# Substitutions in a minibinder against a NifU N-terminal domain protein

The target is the NIF system FeS cluster assembly NifU N-terminal domain-containing protein from a Gammaproteobacteria bacterium.

Target sequence: MEKLYQTTILEHGQRPHNFGKPQTVFISREGFNHLCGDKISLYSSKNKSNLYLMFESVGCVICKASASLMTITINESSIEKAINTIDDIMNGIKNGNIDLDVFSEDVTCLNQIVNYPSRINCALLPWKTAKDLIEDLKYD

Starting binder: SKEKLIIAELKKEVARAAASGDPDEERIAKIILDYLKKGELPPDFSPEDEAIQSRILDRVFDAVEAQ

Predicted complex (target, then binder):
């Protein structure tokens, strides 16, 4: 049986990484998908060069799983590297071509969302929200 | 593979729910299993059915992690 992206989505939706509001919040950002009602809240407890995000969300499993995958992909990165990674991944989600040689098997499961066009914005929302938060953090 | 383990544990969930006479859990477990075998995500459930799905998935993932 080929690897099913569905089990990765279900696992990250049911048992998301970095889920919750941290005790100390330095900056936060909310994102909304008004078409399906998805909402994400991102929290950073630090304003320094290495990013560490936690999140809460309400909505579909794809949004929650994408948020989980986003945090494990960009946490511990520098701000500059995180911006570049977010741009690469968002483009890859839209086109189904996240680079398998660069990114982990987990996050590359998002390549399959291209086959579900009505779900693309669900998958993009955590990454768009993270980009907004990081723009607020720009330069230290 | 982990994917094969998840499918196998979900089949056990269907059998357990059927044997215990739990028609709501049997129905939801079957839906999840059928969609995963087709390579598709299950549909969005009502809030009540989502709670059932969550309990089923917790048991499945616990069983997979125990292996």
């Amino acid at each position: 049986m080929e690897k099913l992206y569905q089990t990765t989505i279900l696992e990250h939706g049911q048992r998301p990484h970095n889920f919750g509001k941290p005790q100390t919040v330095f900056i936060s950002r909310e994102g909304f998908n008004h078409l399906c009602g998805d909402k994400i809240s991102l929290y950073s407890s630090k304003n320094k060069s290495n990013l560490y995000l936690m999140f809460e969300s309400v909505g579909c499993v794809i949004c929650k799983a994408s948020a989980s995958l986003m945090t494990i992909t960009i946490n511990e990165s520098s701000i500059e590297k995180a911006i570049n990674t977010i741009d690469d991944i968002m483009n890859g989600i839209k086109n189904g071509n996240i680079d398998l040689d660069v990114f982990s098997e987990d996050v590359t499961c998002l390549n399959q969302i291209v086959n579900y066009p009505s779900r693309i914005n669900c998958a993009l929302l955590p990454w768009k929200t993270a980009k907004d938060l990081i723009e607020d953090l720009k330069y230290d | 593979s982990k994917e094969k383990l998840i499918i196998a544990e979900l089949k056990k969930e269907v059998a357990r729910a059927a044997a215990s006479g739990d028609p709501d859990e049997e129905r939801i477990a079957k839906i999840i299993l059928d969609y995963l075998k087709k390579g598709e995500l299950p549909p969005d459930f009502s809030p009540e059915d989502e709670a059932i799905q969550s309990r089923i998935l917790d048991r499945v993932f616990d069983a997979v992690e125990a292996q």

All structures here are computed models, so every effect on binding is a prediction, not a measurement.

## Mutant 1: E3->L and G39->I

One would expect this mutant to bind far more weakly than its parent, the starting design, and it finds no reliable pose. In the parent, binder E3 lies against target L4 and T7, while loop residue G39 makes a backbone hydrogen bond to target Q6. A branched side chain could strain that loop, though either substitution may be responsible.

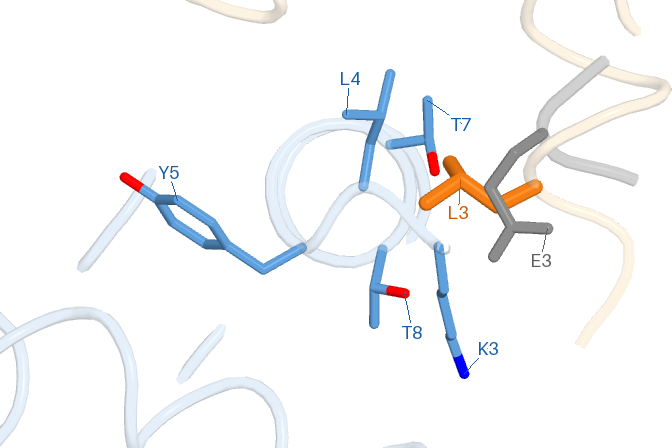
E3->L overlaid on the parent's pose near target K3, L4 and T7, with the old side chain gray, the new one orange and target residues blue. In every panel, a dashed line is a polar contact in that particular model; the text follows the consensus of the predictions, so the two can differ.

## Mutant 2: F61->W and E65->Q

Once F61->W and E65->Q are made, the binder is predicted to grip more loosely than the parent. Both sit in helix 3. Tryptophan covers the same target residues as phenylalanine: L10, E11, Q14 and R15. Neutral Q65, however, only grazes target R15, and the lost salt bridge plausibly contributes.

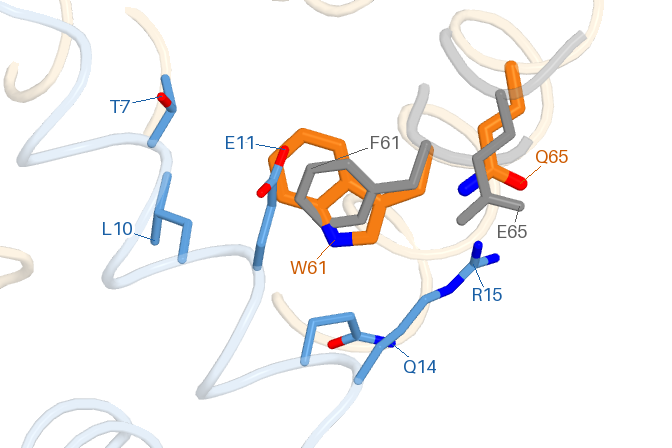
F61->W and E65->Q with target L10, E11, Q14 and R15.

## Mutant 3: I6->V and E65->D

Swap in I6->V and E65->D and the model gives a much weaker binder, with no dependable placement. Each substitution removes one carbon from a contact: I6 in helix 1 rests on target T7, and E65 pairs with target R15. Without a pose, I cannot tell which shortening matters.

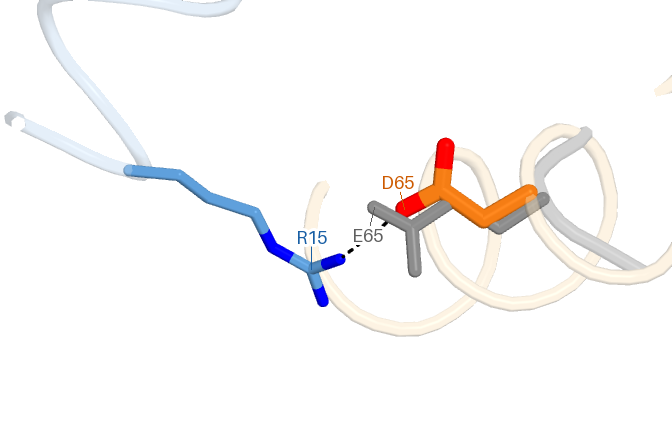
E65->D beside target R15.

## Mutant 4: E3->M and F61->K

Predicted affinity after E3->M and F61->K stands far below the parent's. No convincing complex forms. Lysine would remove the ring that covers target L10 and put a positive charge near target R15, which seems more disruptive than methionine beside target L4 and T7.

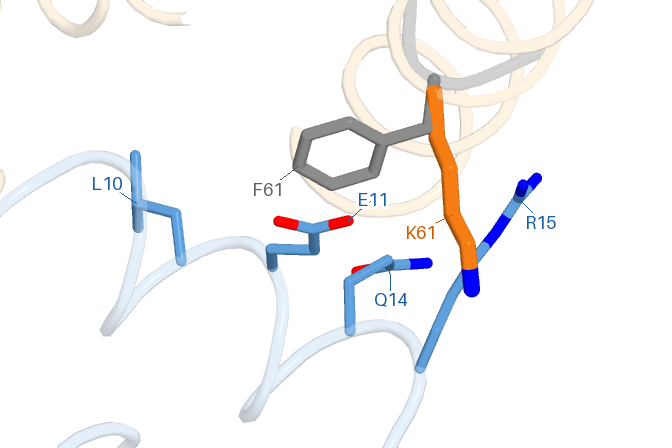
F61->K overlaid on the parent's pose near target L10, E11, Q14 and R15.

## Mutant 5: E3->I and S54->T

The E3->I, S54->T mutant should bind about as tightly as the parent, which is retained. Binder position 3 moves from target L4 and T7 to K3 and Q6. In helix 3, T54 keeps the backbone hydrogen bond to target Q14 but loses serine's additional one. Other contacts around target Q6 and T7 reshuffle, with gains and losses apparently cancelling.

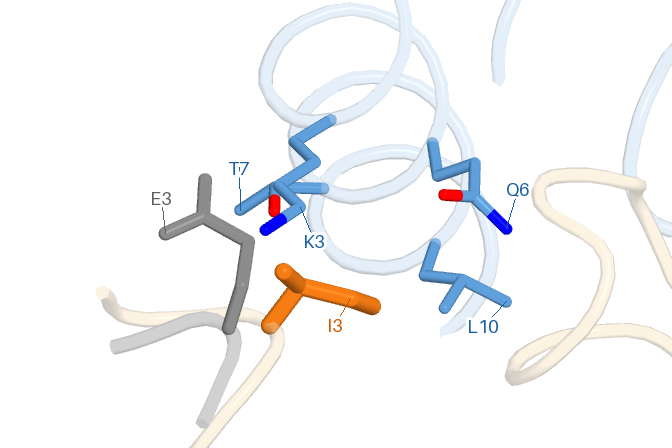
E3->I near target K3, Q6, T7 and L10, with the parent overlaid on the new pose.

## Mutant 6: L41->W and D58->W

With L41->W and D58->W, the predicted grip is far looser than the parent's, and the pose is uncertain. Loop residue L41 normally nestles against target Q6, I9 and I62, where an indole may not fit. In helix 3, D58 hydrogen-bonds to target Q14 and forms a salt bridge with R15, a pairing tryptophan cannot supply.

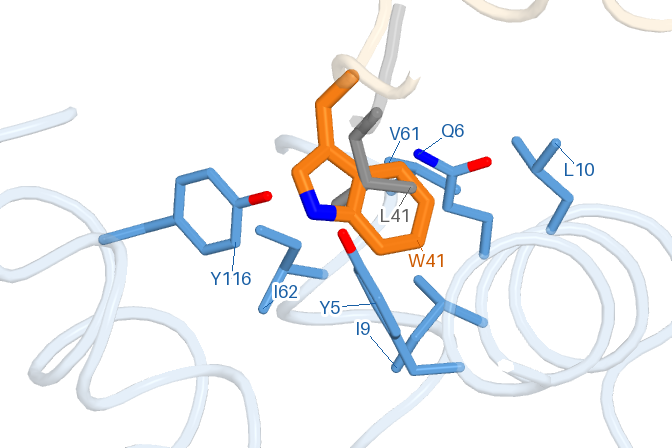
L41->W among target Q6, I9, I62 and Y116.

## Mutant 7: I32->V and G39->L

Introduce I32->V and G39->L and the binder comes out much weaker in the model, without a credible pose. I32, in helix 2, only brushes target L10. This is the second pose lost with a large side chain replacing G39, suggesting that the loop needs glycine beside target Q6, although neither mutant isolates it.

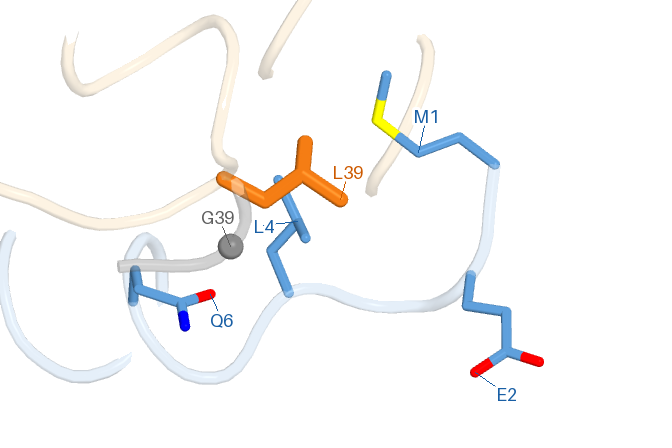
G39->L overlaid on the parent's pose near target L4 and Q6.

## Mutant 8: K2->E and L57->Y

Computed affinity after K2->E and L57->Y falls well below the parent's, and no trustworthy complex emerges. Reversing the charge of binder K2 would turn its salt bridge with target E11 into a repulsion. Tyrosine may also crowd the spot where L57, in helix 3, leans on target Q14.

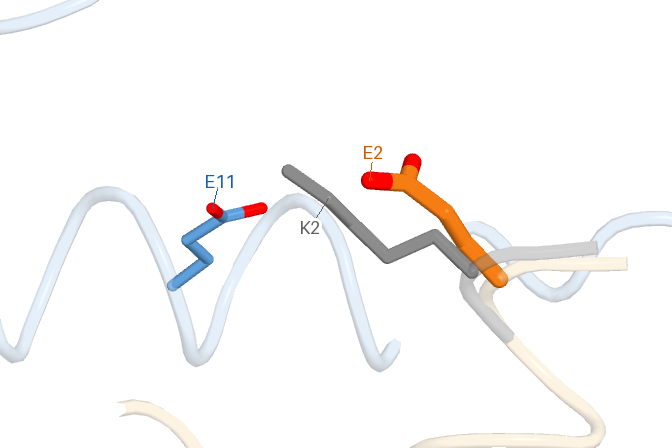
K2->E overlaid on the parent's pose beside target E11.

## Mutant 9: S54->V and F61->A

One would expect the S54->V, F61->A mutant to bind far more weakly than the parent. Its placement is unresolved. Valine lacks the hydroxyl that S54 offers target Q14, and alanine cannot span the target surface from L10 to R15 as F61 does, so helix 3 probably loses support at both positions.

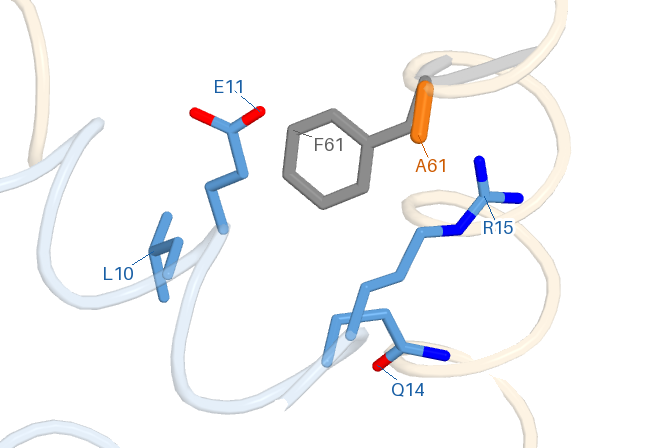
F61->A overlaid on the parent's pose near target L10, E11, Q14 and R15.

## Mutant 10: P42->I and E65->D

Once P42->I and E65->D are made, the binder is predicted to grip more tightly, and it becomes the new parent. Loop residue P42 hardly reaches target L10, whereas isoleucine packs against it, a likely source of the gain. D65 keeps the salt bridge to target R15. Aspartate is therefore tolerated here, which casts suspicion on I6->V in mutant 3.

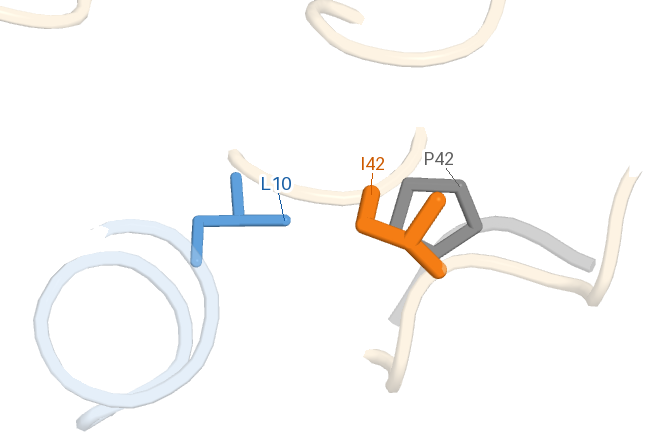
P42->I beside target L10.

## Mutant 11: D58->G and F61->L

Swap in D58->G and F61->L and the result is a weaker predicted binder than the new parent. Glycine gives up the hydrogen bonds and salt bridge to target Q14 and R15, while leucine no longer reaches target L10. A new backbone hydrogen bond from binder I42 to target R119 apparently cannot compensate.

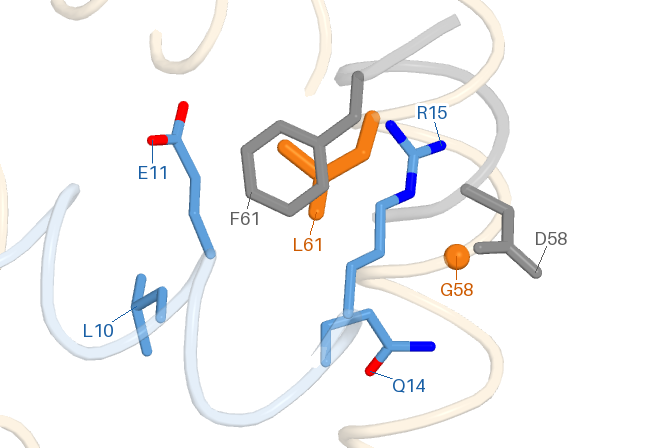
F61->L and D58->G with target L10, E11, Q14 and R15.

## Mutant 12: E3->Y and I32->L

Modelled affinity after E3->Y and I32->L stands below the parent's. Tyrosine keeps the contact with target T7 and adds K3, while L32 loses isoleucine's faint touch on target L10. These small differences do not clearly explain the decline.

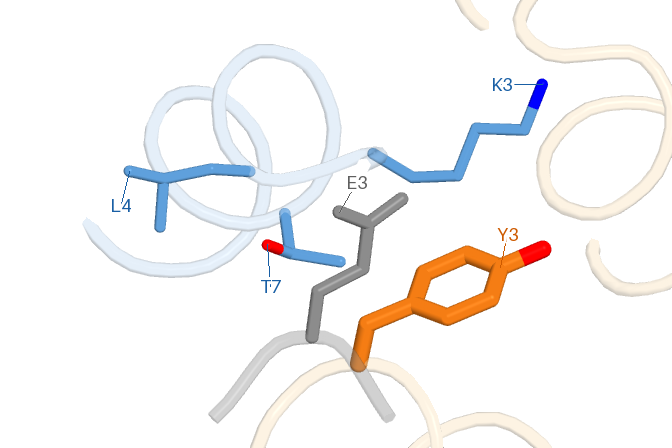
E3->Y near target K3, L4 and T7.

## Mutant 13: K38->I and D58->S

The K38->I, D58->S mutant is expected to bind more weakly than the parent. Position 38, in helix 2, goes from no lasting contact to skimming target K3. Serine, short and uncharged, surrenders the bonds D58 makes to target Q14 and R15. That loss, echoing mutant 11, probably outweighs a new hydrogen bond from binder E40 to target Y116.

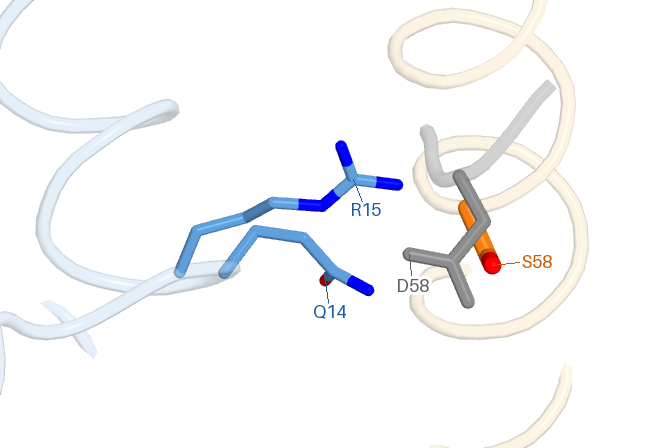
D58->S beside target Q14 and R15.

## Mutant 14: E40->Y and L41->S

With E40->Y and L41->S, the modelled grip is much looser than the parent's. Y40 loses the backbone hydrogen bond to target Q6 and merely grazes Y5. In this parent, L41 packs against target I62 and Y116 and makes a backbone hydrogen bond to Y116; serine retains only the Y116 packing. The loop seems to lose its nonpolar anchor, despite new backbone bonds to target K3 and R119.

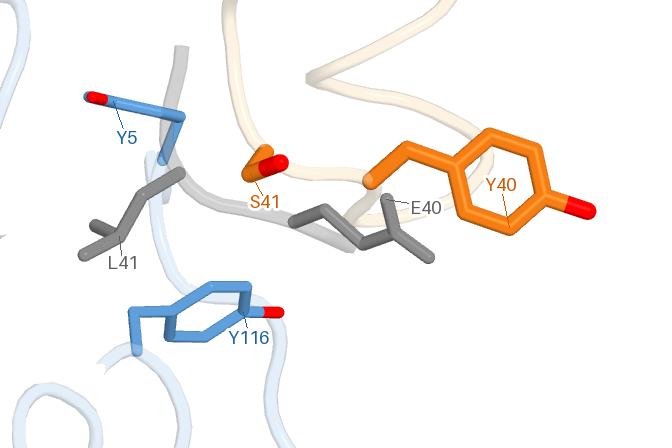
L41->S and E40->Y near target Y5 and Y116, with the parent overlaid on the new pose.

## Mutant 15: L36->Q and D62->S

Make L36->Q and D62->S and the binder is predicted to be far weaker, with no settled pose. L36 presents a hydrophobic surface from helix 2 to target Q6, T7 and L10, which polar glutamine would match poorly. Serine also removes the salt bridge from binder D62 to target R15.

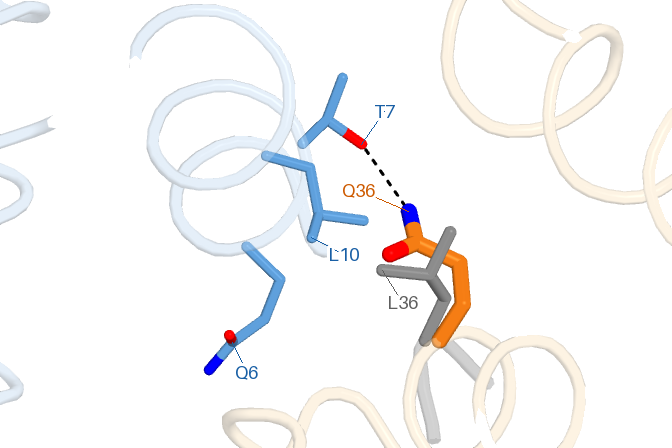
L36->Q near target Q6, T7 and L10.

## Mutant 16: Q53->M and D58->E

Predicted affinity after Q53->M and D58->E stands above the parent's, and both substitutions are carried forward. In helix 3, Q53 only skims target L10, and M53 has no persistent target contact. E58 keeps the hydrogen bond to target Q14 and the R15 salt bridge, but drops the backbone bond to R15. Meanwhile, binder L41 engages target R119, and I42 reaches both V61 and R119. The longer acid may let the loop seat better, though methionine could act indirectly.

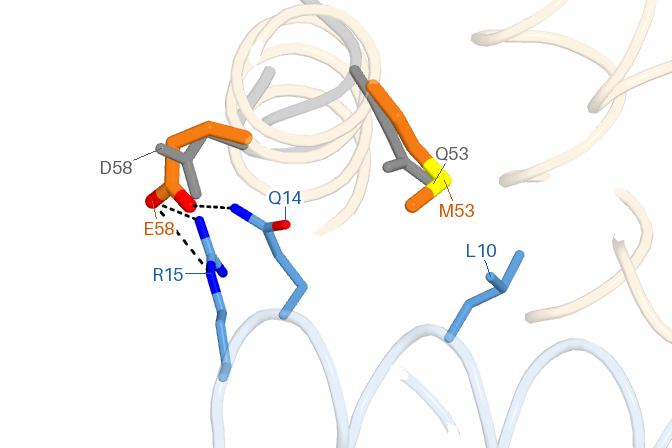
D58->E and Q53->M with target L10, Q14 and R15.

## Mutant 17: E3->D and P43->K

One would expect the E3->D, P43->K mutant to bind more weakly than the updated parent. D3 keeps its packing and adds hydrogen bonds to target T7 and the L4 backbone, while position 43 still only brushes target R119. The contacts do not explain the loss; losing proline might loosen the loop, or lysine might repel that arginine.

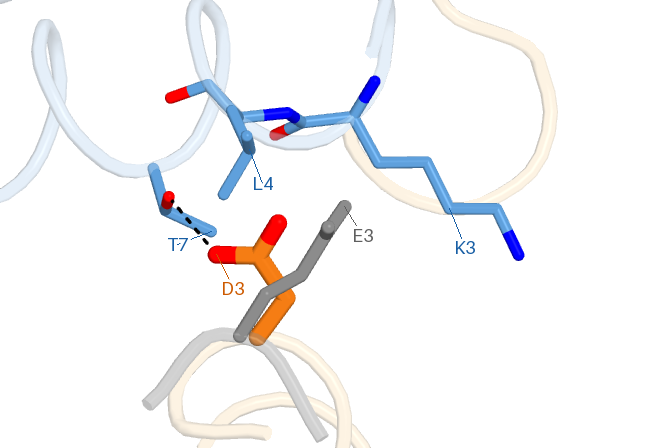
E3->D near target K3, L4 and T7.

## Mutant 18: E50->Q and D62->T

Once E50->Q and D62->T are made, the binder should grip more tightly than the parent, and both are kept. In helix 3, E50 hardly touches the target's G59, C60 and V61, whereas Q50 hydrogen-bonds to the G59 backbone. Unlike a carboxylate, an amide can donate to a carbonyl, which may explain the gain. T62 trades the salt bridge to target R15 for a hydrogen bond, and binder D44 loses its salt bridge to target R119.

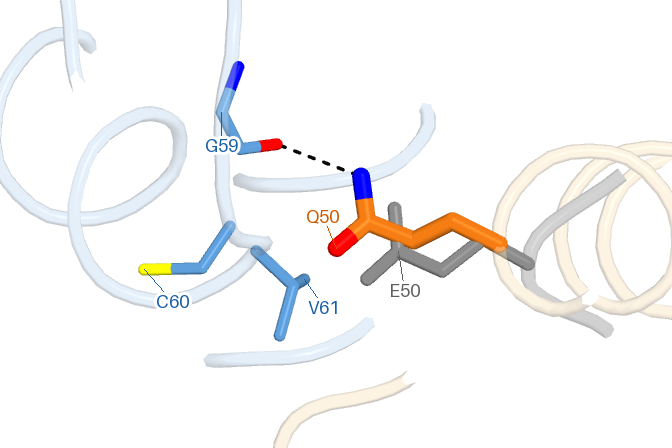
E50->Q beside target G59, C60 and V61.

## What this target wants from a binder

Mutant 18 is the best design overall, with a confidently modelled interface and much stronger predicted binding than the start. It carries P42->I, E50->Q, Q53->M, D58->E, D62->T and E65->D.

Final binder: SKEKLIIAELKKEVARAAASGDPDEERIAKIILDYLKKGELIPDFSPEDQAIMSRILERVFTAVDAQ

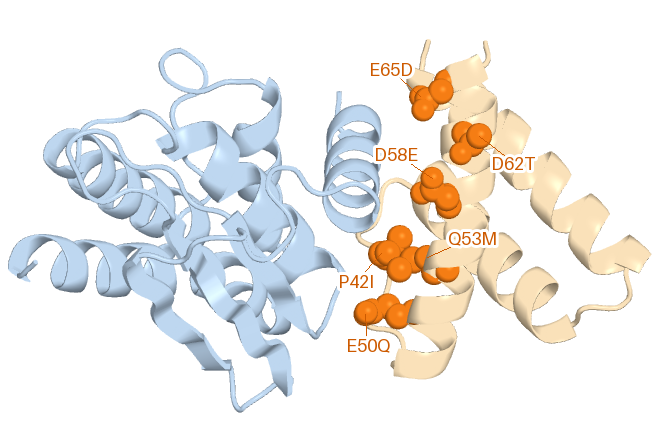
The final complex, with the target pale blue, the binder pale orange and side chains that differ from the start as orange spheres.

Because substitutions came in pairs, individual preferences are inferences. The predictions favor hydrophobic coverage of target L10 by binder L36, I42, L57 and F61, with phenylalanine faring best at 61. Around target Q14 and R15, they favor a hydroxyl at binder position 54 and acids at 58 and 65, while a neutral hydrogen-bonding residue can serve at 62.

In the binder's loop, they favor glycine at 39, backbone bonds to target Q6, and leucine at 41 against target I62, I113, Y116 and R119. At the edges, they favor binder K2 opposite target E11, I6 against target T7, and an amide at 50 facing the target's G59 backbone.

The models argue against bulk at binder position 39, tryptophan or serine at 41, a polar residue at 36, a negative charge at 2, and losing the acid at 58 or the ring at 61. No mutant altered at position 3 improves predicted binding, even with extra hydrogen bonds, so added contacts alone are a poor guide.